The surface covered by this 64-residue minibinder lay toward the C-terminal end of an amino-acid acetyltransferase, where a helix, the loop after it and neighbouring strands come together. The binder rested its second and third helices across that patch. Every structure and every effect on binding described here was computed, not measured.

Target sequence: MDTAQQILDLIAPFVAEGRILPRTYAQISDNIADFVILEQSGIVIACAGLKNCQEGGMGEIYALAVSKNMQNQGISDKLMVKVMQKAKVDNFSKIFALSKHNALWFLKQGFVQMEISELPKNRQKLFDHQRNSSIFFKGITNAN

Starting binder: SAALKERYRGQVDFLAAHSPIFRKVRREYERLRRESGDEGKQSEEEVLRDLLGYYAYYLEVKAQ

A model of the two together, with the target as the first chain:
Amino acid sequence: MDTAQQILDLIAPFVAEGRILPRTYAQISDNIADFVILEQSGIVIACAGLKNCQEGGMGEIYALAVSKNMQNQGISDKLMVKVMQKAKVDNFSKIFALSKHNALWFLKQGFVQMEISELPKNRQKLFDHQRNSSIFFKGITNAN
Amino acid sequence: SAALKERYRGQVDFLAAHSPIFRKVRREYERLRRESGDEGKQSEEEVLRDLLGYYAYYLEVKAQ
């Protein structure tokens, strides 16, 4: 099973719960370069997309998931390390995520809540006011 | 320790008196802690330290 299919399968329970927006196989496979993953025995157990917003040097974290049977084992912390590494490789100045329920985890990772006005302008137009997710930002410090 | 707690409290009191931005950030931080259900799990020293850390991260994001 290819990596894009494994990501789709991994996020499916969270999509069903309304925690992650649904995506097609093509949306994942066409953007597979956005993704960082953790594997155990060739099986994807955690994933996150980090996409270039094409504005302000900003990256958006999306489709952040850890397999339900692997939770509470520090896997999410290891996943964030990979996200931070990718953010530096991709030369973002800051990254952000939208979330309704995980504020404390984001705070512990050094994210801070910001207003909609801090999002890239084109991204503000797509903000879902009914879902009304909180917006968490983290600055990226790159050593020269 | 009591000395560290008093130092953090002094910094928070100074910022609260002199920075409208800090006051806004503190209200937001306190709301996020309440909504996350984590109140009562930390000592006062830890809460003050973490608030000051959160404010520093906020300033880093704004500077980028």

Each step made one substitution in the incumbent, the best binder up to that point. The first was Val61 to Trp, in the third helix. The valine lay against target Val112, Met114, Phe137 and Lys138, with its backbone hydrogen-bonded to Lys94. With Trp61 in place, the target was predicted to be engaged better, and this variant became the incumbent. The indole touched all of those residues and also reached target Glu118, forming a hydrogen bond there. A broad ring probably covered this largely nonpolar patch more fully. Contacts shifted elsewhere too: the second helix gained packing on target Ala103 and Leu104, while binder Arg31 lost its hydrogen bond to target Gln113, and binder Lys62 its salt bridge to Glu118.

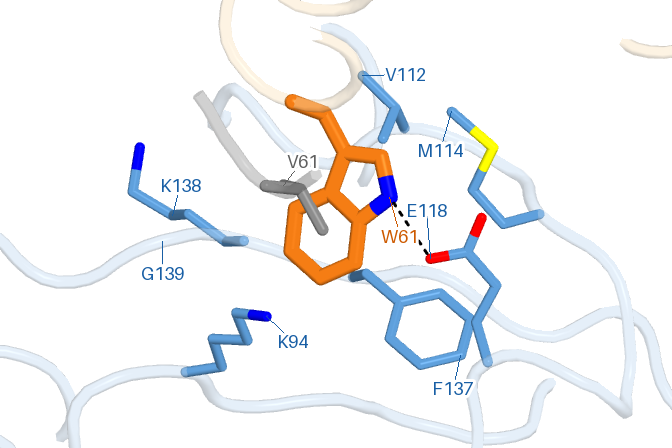
Val61 to Trp, with the old side chain gray, the new one orange, and target residues including Val112, Met114, Glu118 and Phe137 blue. Dashes in these pictures mark polar contacts in a single prediction; a bond that most other predictions lack is treated as absent in the text.

Tyr58 to Leu changed a third-helix residue that leaned on target Met114. For predicted binding, the substitution was very harmful. The variant could not be placed reliably on the target, so I could only guess that leucine lacked the reach and flat face of the ring.

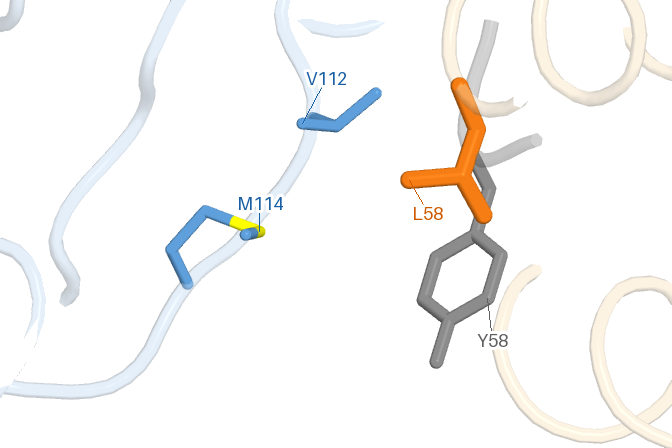
Tyr58 to Leu, beside target Val112 and Met114.

In the second helix, Arg33 to Pro replaced a side chain resting on target Leu104. The mutant was expected to bind far less avidly than the incumbent. No dependable complex emerged. Proline has no backbone NH to donate, and it probably distorted the helix.

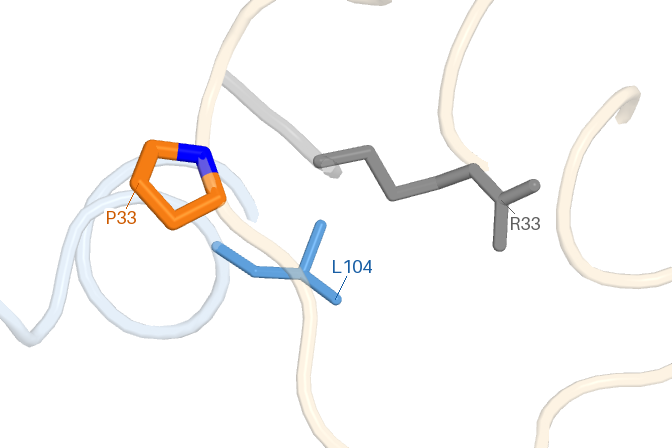
Arg33 to Pro, overlaid on the earlier design's pose near target Leu104.

Next door, Leu32 to Trp altered a residue seated among target Ala103, Leu107 and Gln113. The prediction was that the binder would bind much worse with this change. Its position on the target became uncertain, plausibly because the space was too tight for an indole.

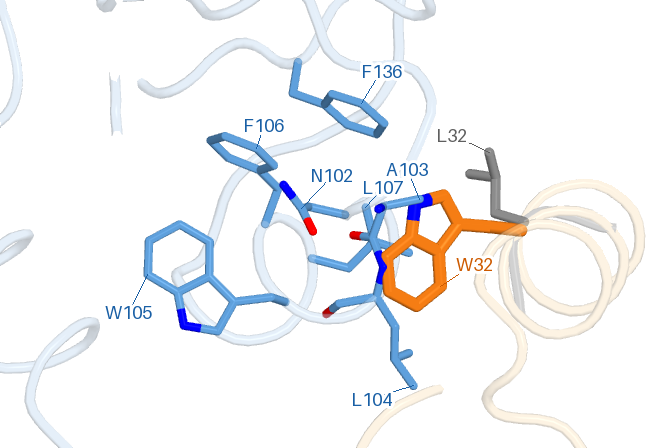
Leu32 to Trp, overlaid on the earlier design's pose among target Ala103, Leu104, Leu107 and Phe136.

Tyr57 to Asn removed a third-helix ring that lay over Gly110 in the target's loop. Binding was expected to increase greatly, and Asn57 joined Trp61 in the incumbent. The asparagine only grazed target Leu107, Gly110 and Val112, so added contact did not explain the gain. Perhaps the tyrosine had crowded the loop and a short polar side chain let the helix settle.

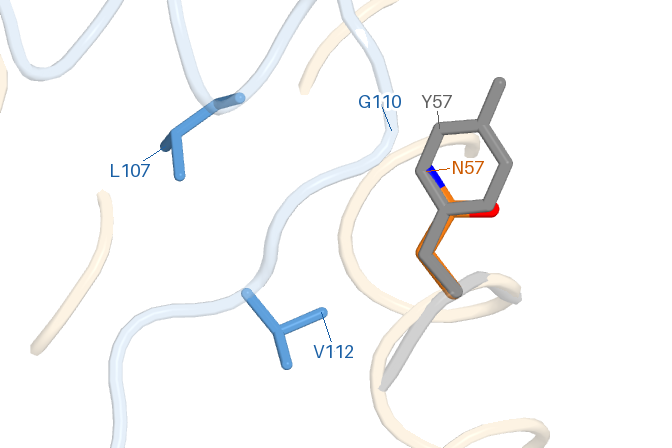
Tyr57 to Asn, facing target Leu107, Gly110 and Val112.

Trp61 to Gln took away the indole, which in this incumbent covered target Lys94, Val112, Met114, Phe137 and Lys138. With glutamine there, the modelled engagement was far poorer. No convincing binding mode was found, and I suspected that a flexible amide could not supply the nonpolar surface offered by tryptophan or even valine.

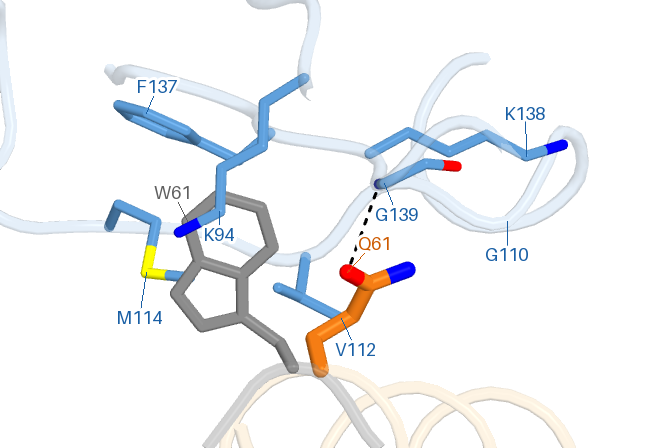
Trp61 to Gln, with target Lys94, Val112, Met114, Phe137 and Lys138.

Tyr54 to Met changed a third-helix residue that pressed against target Leu107 and Val112 and hydrogen-bonded to the backbone of Gln113. The substitution was severely detrimental to computed binding. Methionine kept only the Leu107 contact, and binder Tyr29 came off target Leu104. Binder Asn57 and Tyr58 made new contacts with the target loop, but these apparently could not make up for the missing ring and hydroxyl.

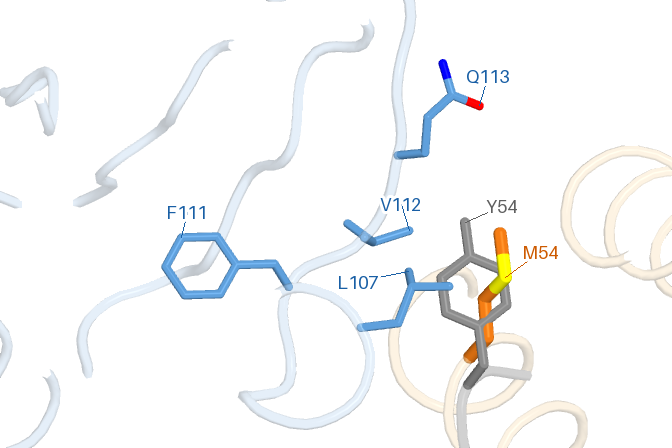
Tyr54 to Met, against target Leu107, Val112 and Gln113.

Asn57 to Ile put a branched hydrocarbon where the amide had skimmed target Leu107, Gly110 and Val112. This mutant was predicted to bind less avidly than the incumbent. Isoleucine did sit on Gly110, but its bulk may have been a poorer match for exposed, polar loop backbone.

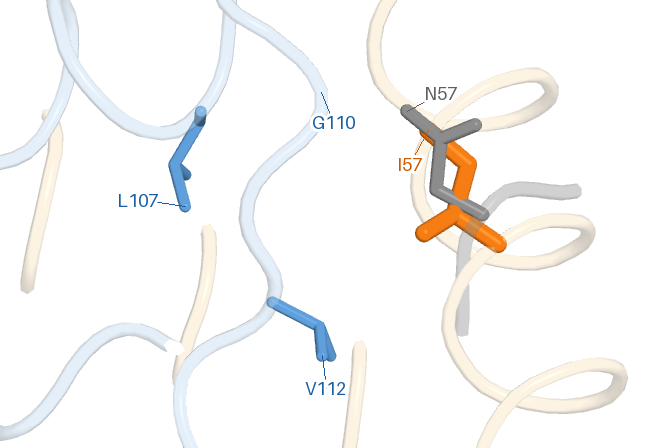
Asn57 to Ile, near target Leu107, Gly110 and Val112.

Asn57 to Gln lengthened the same lightly touching amide by one methylene. With that change, the binder was computed to bind worse. Glutamine contacted target Gly110 and hydrogen-bonded to the backbone of Leu107 and Phe111, so the contacts alone did not explain the decline. The longer chain may have cost more to order and accommodate than those bonds returned.

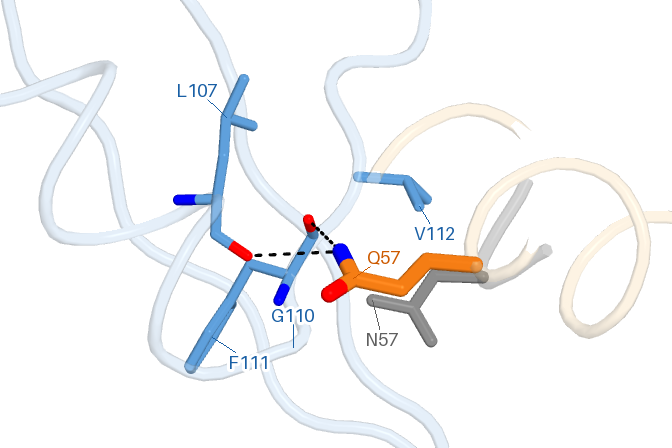
Asn57 to Gln, alongside target Leu107, Gly110 and Phe111.

Trp61 to Glu placed an acid where the ring spanned target Val112, Met114 and Phe137, together with Lys94 and Lys138. Binding was expected to fall sharply, and the model gave no trustworthy arrangement of the pair. Despite the nearby lysines, a carboxylate was probably costly to bury on this patch, and target Glu118 may have repelled it.

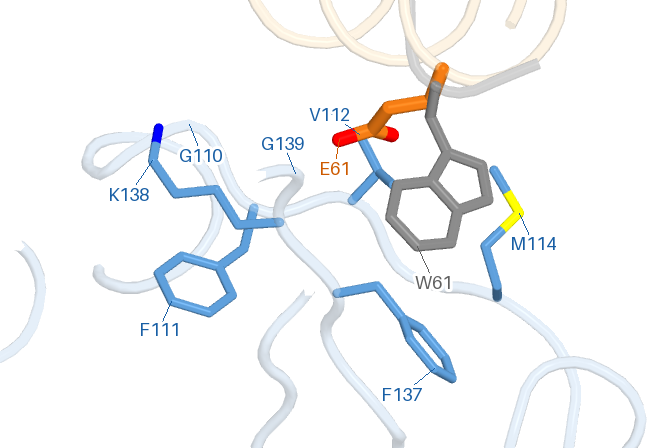
Trp61 to Glu, overlaid on the earlier design's pose by target Val112, Met114, Phe137 and Lys138.

Glu28 to Gln neutralized a second-helix residue that touched target Gln113 and lay close to the like charge of target Glu115. With Gln28 in place, the target was predicted to be engaged better, and the substitution was carried forward. The new amide hydrogen-bonded to both the backbone and side chain of Gln113, and binder Arg31 regained its bond to that residue. Relief of repulsion and better hydrogen bonding probably both contributed.

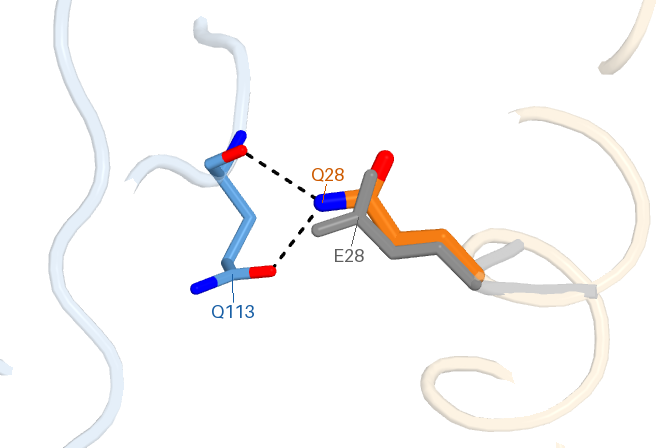
Glu28 to Gln, next to target Gln113.

Gln64 to Ala shortened the binder's C-terminal residue, which just brushed target Lys94 and Gly139. For predicted binding this was essentially inconsequential, and the incumbent stayed. Alanine made no persistent contact, suggesting that the chain end contributed little.

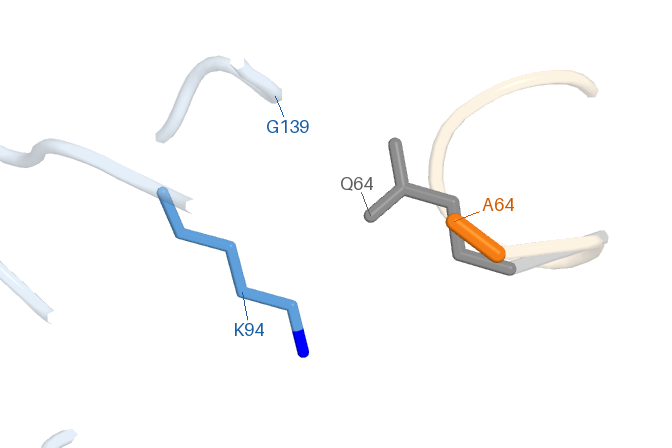
Gln64 to Ala, near target Lys94 and Gly139.

Arg33 to Phe put an aromatic ring at the position resting on target Leu104. The mutant was expected to bind about as well as the incumbent and was not kept. Phenylalanine met the same leucine, so either a ring or arginine's aliphatic stem seemed adequate, provided the helix was preserved.

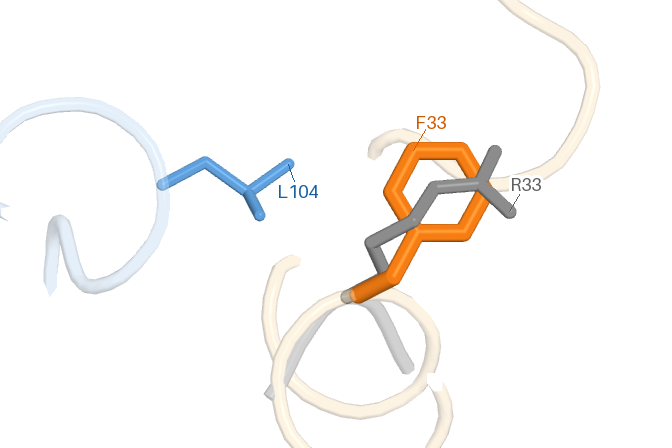
Arg33 to Phe, beside target Leu104.

Leu32 to Ser trimmed a side chain that by then touched target Phe136 as well as Ala103, Leu107 and Gln113. So altered, the binder was predicted to bind much worse. Serine reached only Ala103, and binder Gln28 and Arg31 lost their hydrogen bonds to the Gln113 side chain. Taken with the tryptophan result, this suggested a leucine-sized hollow whose filling also steadied the adjacent polar contacts.

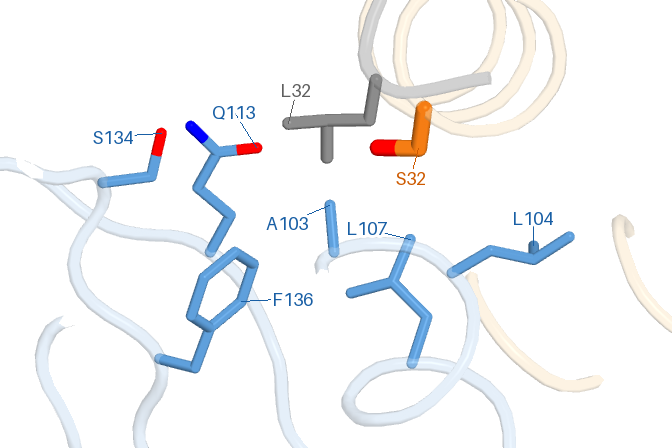
Leu32 to Ser, among target Ala103, Leu107, Gln113 and Phe136.

Asp38 to Gly removed a side chain in the binder's loop that made glancing contact with target Leu104. Binding was expected to stay roughly level, and Asp38 was retained. Glycine touched the leucine just as lightly, consistent with a peripheral position.

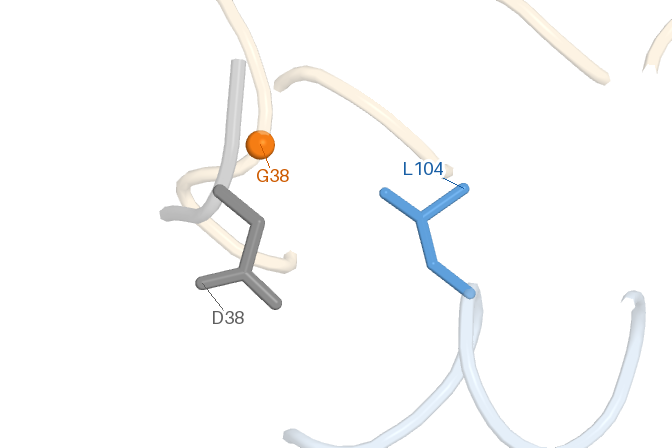
Asp38 to Gly, near target Leu104.

Asn57 to Met replaced the amide, which now rested on target Gly110. With methionine in place, the modelled engagement was far worse. It still lay on Gly110, and binder Gln28 gained packing on target Gln113, so no lost contact accounted for the drop. As with tyrosine, isoleucine and glutamine, the side chain may simply have been too large for this spot.

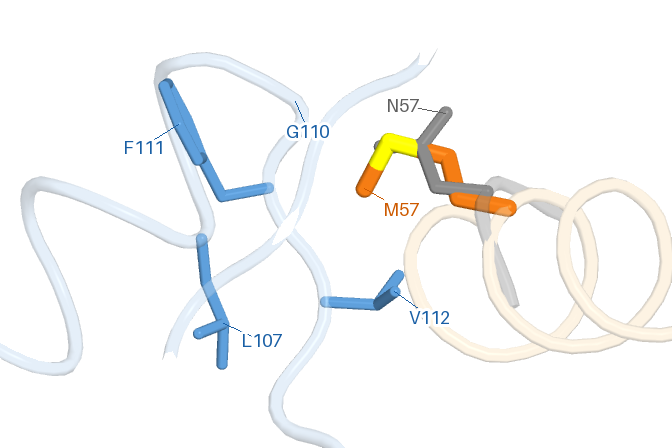
Asn57 to Met, facing target Leu107, Gly110, Phe111 and Val112.

Tyr54 to Trp enlarged the ring that bridged target Leu107 and Val112 and bonded to the Gln113 backbone. This was very harmful to computed binding. Tryptophan touched all of those residues but made no hydrogen bond. Since methionine had lost that bond too, I inferred that the placement of the tyrosine hydroxyl mattered.

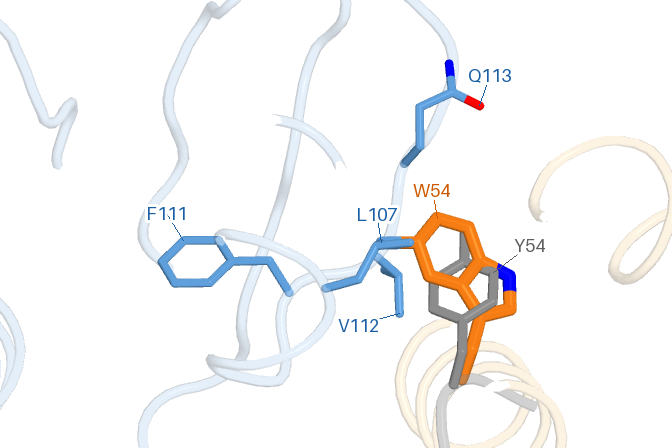
Tyr54 to Trp, against target Leu107, Val112 and Gln113.

Ser36 to Arg changed a residue late in the second helix that scarcely reached target His101 and Leu104. The mutant was predicted to bind far less avidly than the incumbent. Arginine found no stable partner, and binder Arg31 lost its bond to target Gln113. A long, charged side chain may have disturbed the seating of the helix, though the contacts did not explain so large an effect.

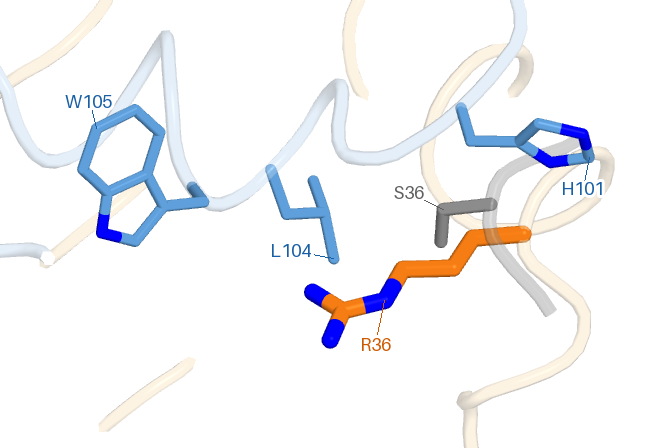
Ser36 to Arg, near target His101, Leu104 and Trp105.

The best design overall combined Glu28 to Gln, Tyr57 to Asn and Val61 to Trp. Its interface was modelled with confidence, and it was predicted to bind far better than the starting design.

Final binder: SAALKERYRGQVDFLAAHSPIFRKVRRQYERLRRESGDEGKQSEEEVLRDLLGYYANYLEWKAQ

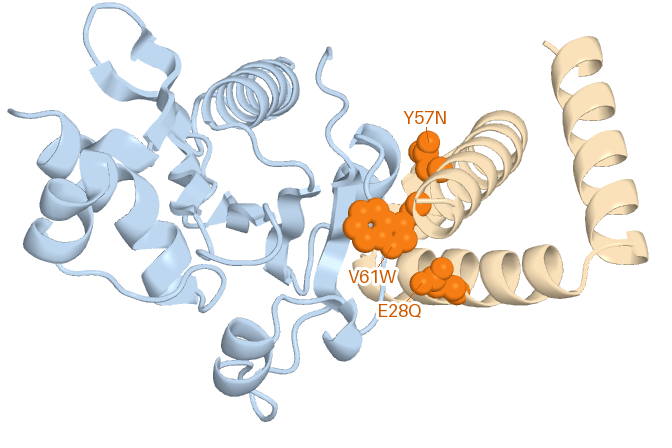
The whole final complex, with the target pale blue, the binder pale orange and the side chains that differ from the start as orange spheres.

The predictions favored a binder that covered the target's nonpolar Leu107, Val112 and Met114 while satisfying Gln113 with hydrogen bonds. On the binder's third helix, that meant tyrosine at 54 to reach the target backbone, tyrosine rather than leucine at 58, a broad tryptophan at 61 and a small, polar asparagine at 57. On the second helix, it meant a medium-sized hydrophobic leucine at 32 and a neutral amide at 28, accompanied by Tyr29 and Arg31, which were never varied. Binder positions 33, 38 and 64 each tolerated a substitution. The changes to avoid were proline at 33, glutamine or glutamate at 61, a much larger or smaller residue at 32, extra bulk at 57, an acid at 28, arginine at 36 and loss of the hydroxyl at 54.